Student: The target is a DUF3247 family protein from Xanthomonadaceae, and the binder is an antibody Fv, numbered sequentially along each chain.

Target: MSKYAERVHTDRNKIAELEALVTQLPSEARVALLLEDGRQLRGTVPVQPTVQIFRDAQEQEGVNALLRLDDLADPSHQHHLWLDQVRKVTPLGSF

Starting design: VH: EVQLVQSGAEVKKPGASVKVSCKASGYTFTKYFYHWVRQAPGQGLEWIGGINLKVGATYYRRKFQGRVTMTADTSTSTVYMELSSLRSEDTAVYYCARDLSSYLGPPWAVAYWGQGTLVTVSS VL: DVQVTQSPSSLSASVGDRVTITCRSSQSLTDSNGNIGLSWYLHKPGKAPQLLIYDASTRASGVPDRFSGSGSGTDFTLTISSLQPEDFATYYCLQSRYLPYTFGQGTKVEIK

Modelled complex:
Amino acid sequence: MSKYAERVHTDRNKIAELEALVTQLPSEARVALLLEDGRQLRGTVPVQPTVQIFRDAQEQEGVNALLRLDDLADPSHQHHLWLDQVRKVTPLGSF
Amino acid sequence: EVQLVQSGAEVKKPGASVKVSCKASGYTFTKYFYHWVRQAPGQGLEWIGGINLKVGATYYRRKFQGRVTMTADTSTSTVYMELSSLRSEDTAVYYCARDLSSYLGPPWAVAYWGQGTLVTVSS
Amino acid sequence: DVQVTQSPSSLSASVGDRVTITCRSSQSLTDSNGNIGLSWYLHKPGKAPQLLIYDASTRASGVPDRFSGSGSGTDFTLTISSLQPEDFATYYCLQSRYLPYTFGQGTKVEIK
Repeated sequence: MSKYAERVHTDRNKIAELEALVTQLPSEARVALLLEDGRQLRGTVPVQPTVQIFRDAQEQEGVNALLRLDDLADPSHQHHLWLDQVRKVTPLGSF
Repeated sequence: EVQLVQSGAEVKKPGASVKVSCKASGYTFTKYFYHWVRQAPGQGLEWIGGINLKVGATYYRRKFQGRVTMTADTSTSTVYMELSSLRSEDTAVYYCARDLSSYLGPPWAVAYWGQGTLVTVSS
Repeated sequence: DVQVTQSPSSLSASVGDRVTITCRSSQSLTDSNGNIGLSWYLHKPGKAPQLLIYDASTRASGVPDRFSGSGSGTDFTLTISSLQPEDFATYYCLQSRYLPYTFGQGTKVEIK
């Protein structure tokens, strides 16, 4: 069954950017995210995201990754983001 | 020296699966992208997909999606490609290869090739 | 998918001839860093393919000087300046800018 994403990427440099973001988001990491739209989020990454194949609304295949971030102030509040929305990851350190 | 040594030739019936191994030596196994490429008789080279071991990401050409799985075993420095629901059209020499580039940079070129594994699918 | 088309599909040549093979891509292969996702391979029956040229024009380690690559954007050329007996083979270009990566259909270089 095909998985769908709002946006997919086939350009090798964009794919490398997504893969580089993955390495900054290991499981249990505490991070601050700067999103492409200017929002800032802080939280814990419960499981490292995985770059996967998706299709867009035009049935074009490409890659993206789904990121879960548990909000730092309220860990029961989960953010679900497409990784291509993330501009910058800043580590917040461990406990 | 970079070496990729593949498992031996296989003969399979339609509907079966095959798992080809590719053992790497001479370098740090986990920092590279590995390609799988095949050549059916009388045909050109066909890229099947690849696996980036640094991040565990797999990339499959659409025609193989759902039938191919690429995995690795770091303890044996071995990459695998499993192709299921075999058809006679899957008869080919299958190559594993390591990309030229290391680290998380994009793939550059299919630089270091295994010797190839003939998979024959016949009824 | 990005299509790459080689020309010619086959050719006959003699030892010492200058051979030119072209590869045309349906999209530009120059990436955002200025690097070019185009490489050339030599393939003989019973042997693994061999990388000749990457980044459109850079010779891989150990590849003789008679092999050269050129081009940018969508149009690329592999040139063999003086064909040797060991150069009779099938040649492939590969685009590696866009997923999925795609080979050209191949150019068979045969002895005349």

How does this design sit?

Tutor: All structures and binding effects here are computed predictions, not laboratory measurements. Heavy-chain N52 and Y59 hydrogen-bond to E19 on a target helix, while the light-chain loops hold target T10 through N13, where that helix begins.

Student: What do heavy-chain V55A and light-chain R97G do?

Tutor: The predicted effect is negative. Alanine still touches target E19 but falls short of V22. Glycine keeps the backbone hydrogen bond to target R12 but gives up arginine's salt bridge to D11. Either loss could matter.

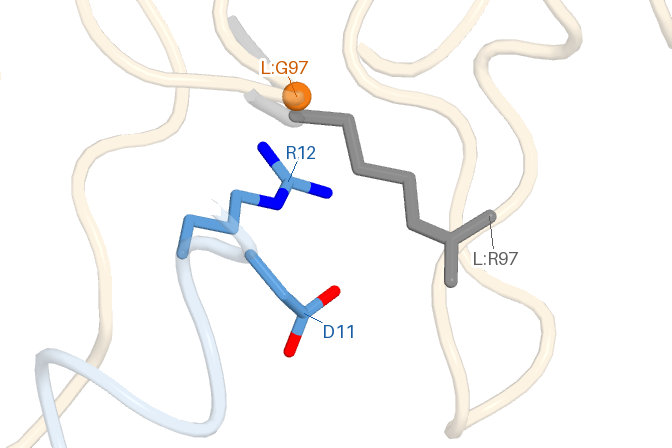
Light-chain R97G beside target D11 and R12, with the old side chain gray, the new orange and target residues blue. Here and below, any dashes link polar atoms that lie close in one sampled model; the text counts only contacts that most of the models share.

Student: And heavy-chain Y59R with light-chain Y101L?

Tutor: That is a far poorer predicted binder, with no reliable placement. Heavy-chain Y59 rests on target I15, V51 and V63 while bonding to E19, and arginine probably suits that nonpolar patch badly. Light-chain Y101 only grazes target R12, though its edit may contribute.

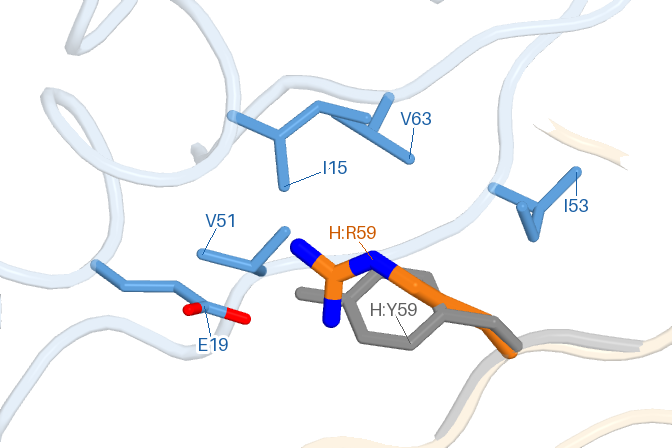
Heavy-chain Y59R, overlaid on the earlier pose, near target I15, E19, V51 and V63.

Student: What about heavy-chain N52R with light-chain L99Q?

Tutor: The pair is predicted to weaken binding greatly, and its pose is uncertain. Arginine may be too long where asparagine bonds to target E19. Polar glutamine may poorly replace the leucine lying against target T10 and I15.

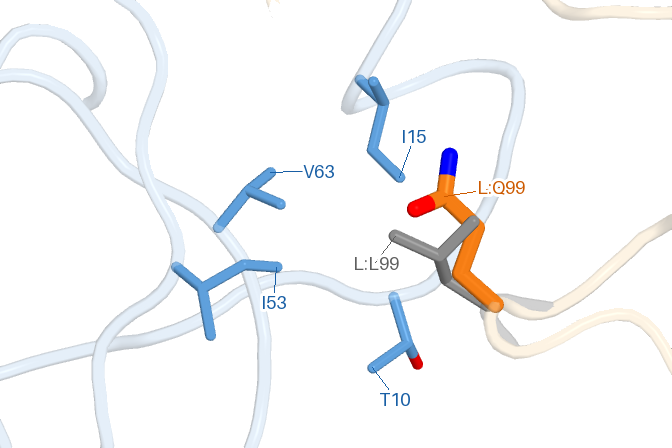
Light-chain L99Q, overlaid on the earlier pose, near target T10 and I15.

Student: How do heavy-chain G105F and P106A fare?

Tutor: They outperform the start in silico, giving a new running best. Phenylalanine lies across target A16, E17 and A20, where glycine has no lasting contact. Alanine gives up proline's contacts with target R12 and A16. Heavy-chain L104 and W108 now meet target E19 and R12 respectively, although polar links to R12 disappear. Covering more helix plausibly outweighs the losses.

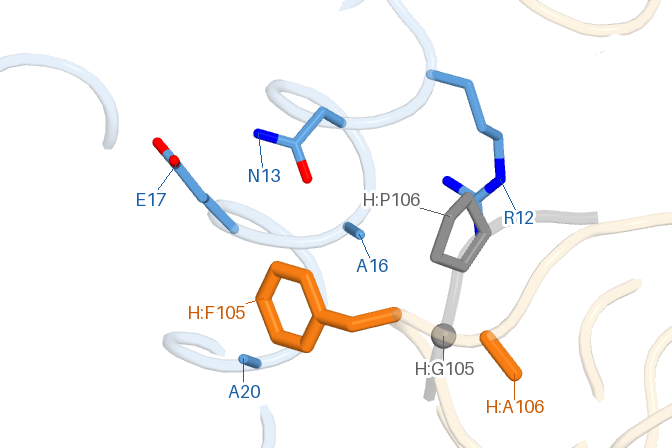
Heavy-chain G105F and P106A with target R12, A16, E17 and A20.

Student: On that design, what do heavy-chain K31G and A57S change?

Tutor: The predicted effect is about neutral, so neither is kept. Heavy-chain position 31 has no stable contact either way. Serine turns alanine's faint touch on target E19 into a hydrogen bond, perhaps merely repaying the cost of displacing water.

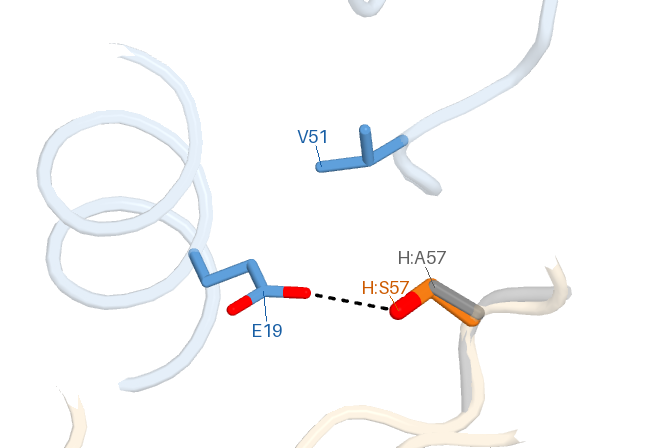
Heavy-chain A57S near target E19 and V51.

Student: What happens with light-chain R97Y and Y101F?

Tutor: This step underperforms badly in silico and yields no dependable pose. Tyrosine lacks the charge that pairs arginine with target D11, a likely cost, although the hydroxyl removed from light-chain position 101 could also count.

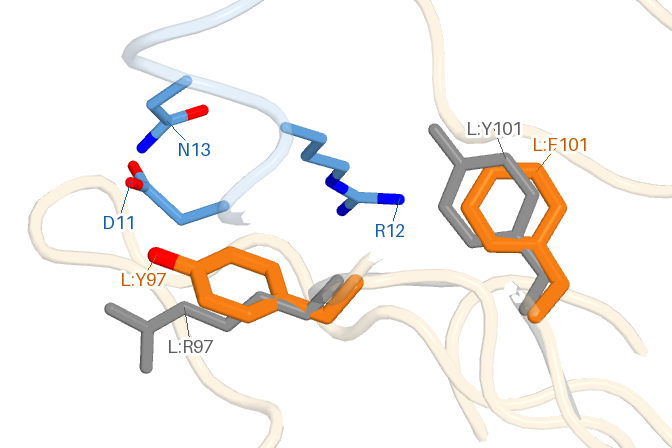
Light-chain R97Y and Y101F near target D11, R12 and N13.

Student: And heavy-chain L104I with light-chain L99G?

Tutor: The predicted effect is strongly negative, leaving the placement unresolved. Glycine removes the side chain covering target T10 and I15 and may loosen the backbone that bonds to T10. Isoleucine's different branching might also fit less well against target E19 and A20.

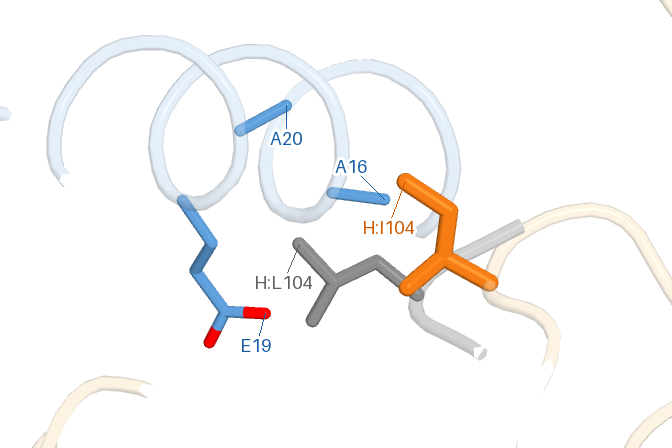
Heavy-chain L104I beside target A16, E19 and A20.

Student: What follows from heavy-chain V55L and light-chain D31E?

Tutor: A far poorer predicted binder. Leucine touches target E19 as valine does, and glutamate trades contact with target N13 for a salt bridge to R12. Heavy-chain R62 gains a hydrogen bond to target E59's backbone, while heavy-chain Y59 leaves target I15. These contacts don't readily explain so large a drop.

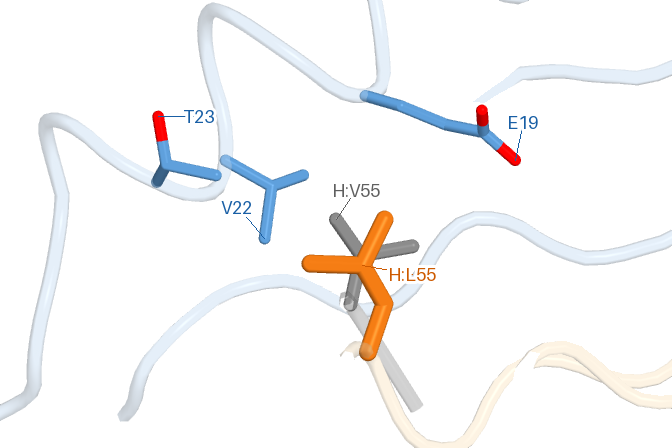
Heavy-chain V55L near target E19, V22 and T23.

Student: How about heavy-chain Y103D with light-chain S32K?

Tutor: They are predicted to strengthen binding, and both join the running best. Where serine only brushes target N13, lysine reaches E17 and forms a salt bridge. That may explain the gain, since heavy-chain position 103 has no lasting contact before or after, but an indirect contribution remains possible.

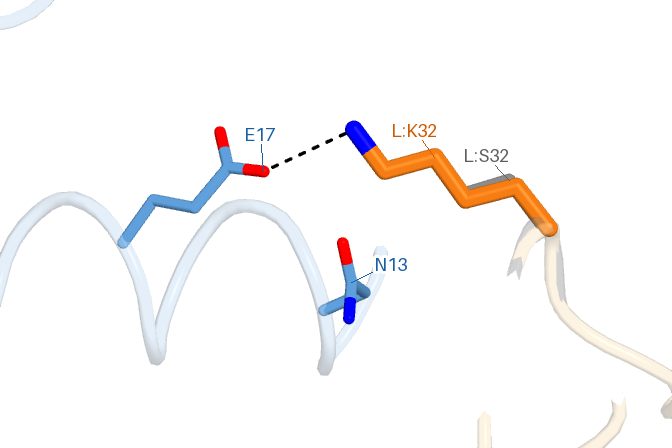
Light-chain S32K with target N13 and E17.

Student: What do heavy-chain L104W and light-chain N33Y do?

Tutor: They underperform the running best in silico. Tryptophan adds target A16 and T23 to leucine's E19 and A20, and tyrosine settles against target N13, which asparagine hardly reaches. However, heavy-chain F105 loses target A20, so the neighbouring rings may compete for space.

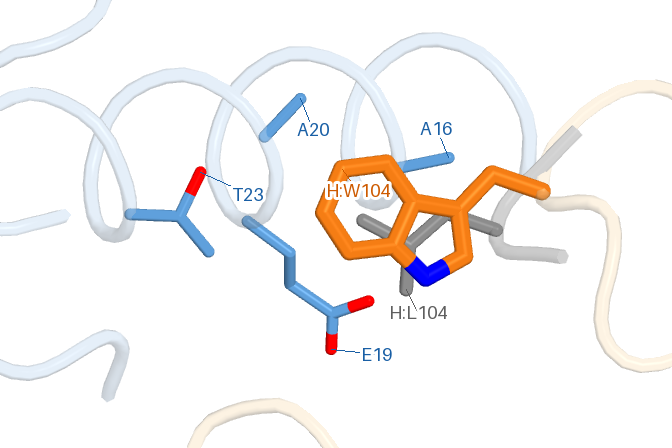
Heavy-chain L104W with target A16, E19, A20 and T23.

Student: And heavy-chain L104Y with A106Y?

Tutor: Binding is predicted to weaken sharply. Heavy-chain Y104 loses leucine's hold on target E19 and A20, while heavy-chain Y106 exchanges a backbone bond to target R12 for packing against R12 and A16. Other polar links to R12 return, but heavy-chain F105 leaves target E17 and heavy-chain W108 leaves R12. The added bulk probably rearranges the loop.

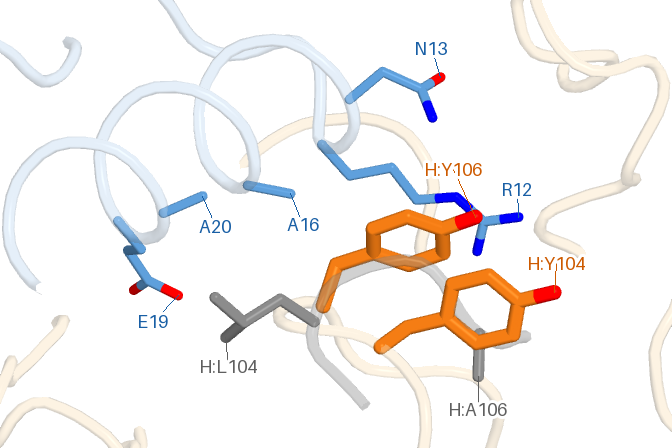
Heavy-chain L104Y and A106Y near target R12, A16, E19 and A20.

Student: What comes of heavy-chain T58Q and light-chain D31L?

Tutor: The predicted effect is positive, and both are carried forward. Leucine rests against target R12 and N13, where aspartate only skims N13; glutamine stays at the fringe, near target V51 and I53. Heavy-chain V55 and Y60 pick up target V22 and I53 respectively, and light-chain K32 makes a backbone hydrogen bond to target N13, though light-chain Y98 loses target T10. Both chains seem to seat more closely, and either edit could be responsible.

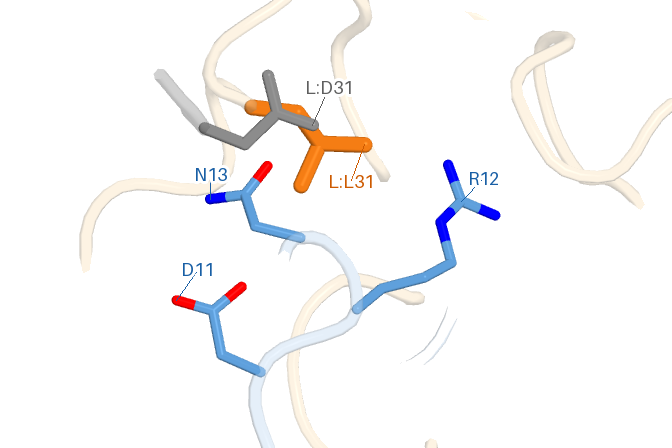
Light-chain D31L beside target D11, R12 and N13.

Student: What about heavy-chain L104D and F105A?

Tutor: The result is a much poorer predicted binder. Aspartate replaces leucine's packing with a negative charge beside target E19, and alanine loses phenylalanine's contacts with target A16 and A20. Repulsion and lost nonpolar cover probably both contribute.

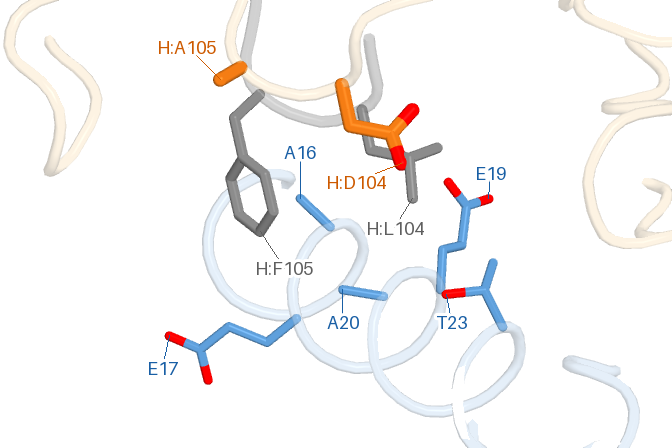
Heavy-chain L104D and F105A near target A16, E19 and A20.

Student: How does heavy-chain A57S fare alongside light-chain K32Y?

Tutor: This step has a negative predicted effect. Serine again bonds to target E19, and tyrosine keeps the backbone bond to target N13 while leaning against that residue. Since A57S appears in a neutral pair earlier, suspicion falls on losing lysine's charge, although its salt bridge to target E17 is already absent from the running best.

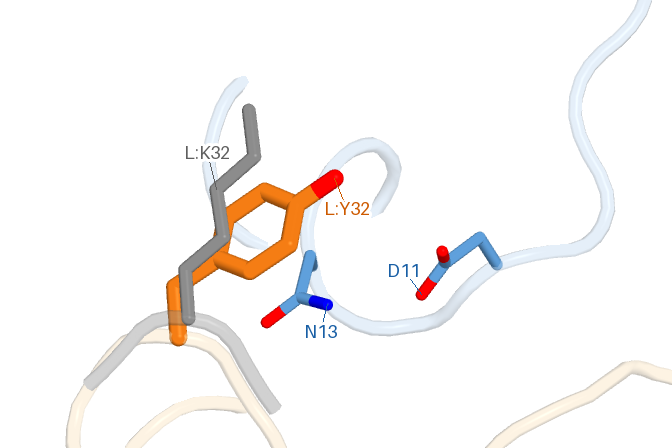
Light-chain K32Y near target D11 and N13.

Student: And light-chain K32L with L99T?

Tutor: They underperform severely in silico, with no trustworthy pose. Threonine may be too short and polar to cover target T10 and I15 as leucine does, and removing the lysine near target N13 may add to the cost.

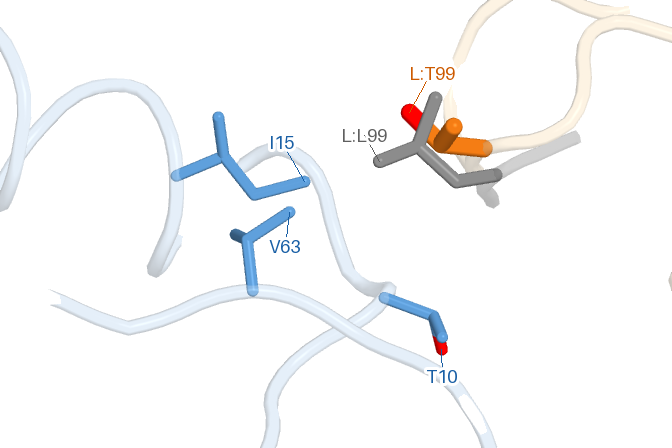
Light-chain L99T, overlaid on the earlier pose, near target T10, I15 and V63.

Student: What do light-chain R97T and L99A do?

Tutor: They are predicted to weaken binding greatly. The backbone hydrogen bonds to target R12 and T10 survive, but the D11 salt bridge and the packing against T10 and I15 vanish, as do heavy-chain contacts with target V22 and I53. Backbone pairing alone appears insufficient.

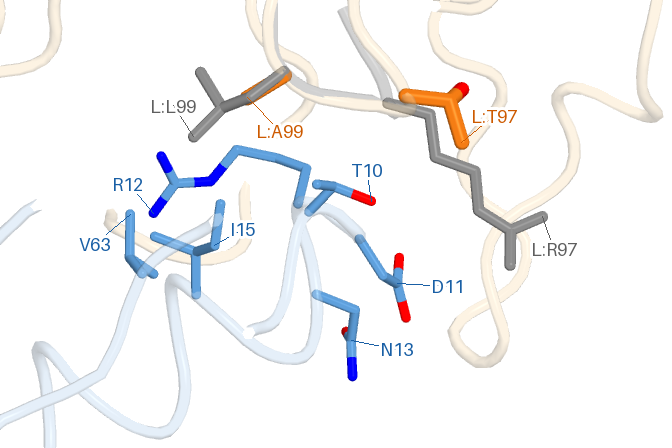
Light-chain R97T and L99A with target T10, D11, R12 and I15.

Student: Which design comes out best overall?

Tutor: The one with heavy-chain T58Q, Y103D, G105F and P106A, plus light-chain D31L and S32K. It is a far better predicted binder than the start, with a confidently modelled interface.

Final design: VH: EVQLVQSGAEVKKPGASVKVSCKASGYTFTKYFYHWVRQAPGQGLEWIGGINLKVGAQYYRRKFQGRVTMTADTSTSTVYMELSSLRSEDTAVYYCARDLSSDLFAPWAVAYWGQGTLVTVSS VL: DVQVTQSPSSLSASVGDRVTITCRSSQSLTLKNGNIGLSWYLHKPGKAPQLLIYDASTRASGVPDRFSGSGSGTDFTLTISSLQPEDFATYYCLQSRYLPYTFGQGTKVEIK

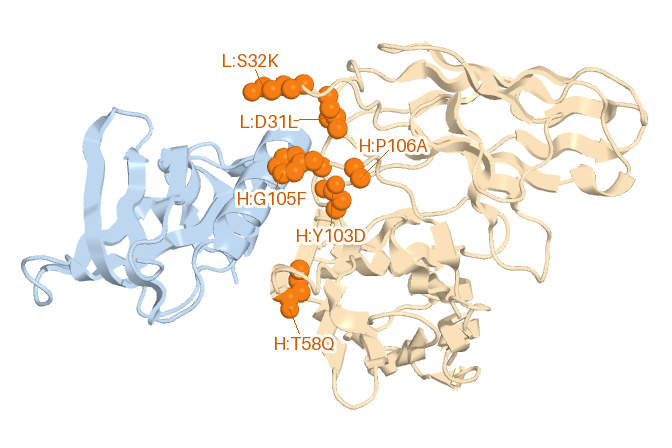
The whole final complex, target pale blue and binder pale orange, with side chains that differ from the start as orange spheres.

Student: So what does this target want from a binder?

Tutor: The edits come in pairs, so each position's preference is an inference. The predictions favor light-chain R97 for its charge against target D11, and light-chain L99 for nonpolar cover over target T10 and I15, both also pairing with the target backbone. They favor heavy-chain N52 and Y59 as hydrogen-bond donors to target E19, with the tyrosine ring over I15, V51 and V63.

Along the helix, they favor fitted nonpolar side chains: heavy-chain V55 at target V22, heavy-chain L104 and F105 over target A16, E19 and A20, and light-chain L31 against target R12 and N13, with a lysine next door at light-chain position 32. They disfavor shrinking light-chain L99 or making it polar, removing light-chain R97's charge, and placing an acid or a large ring at heavy-chain position 104. An extra contact is no guarantee of a predicted gain, especially when an existing one is displaced.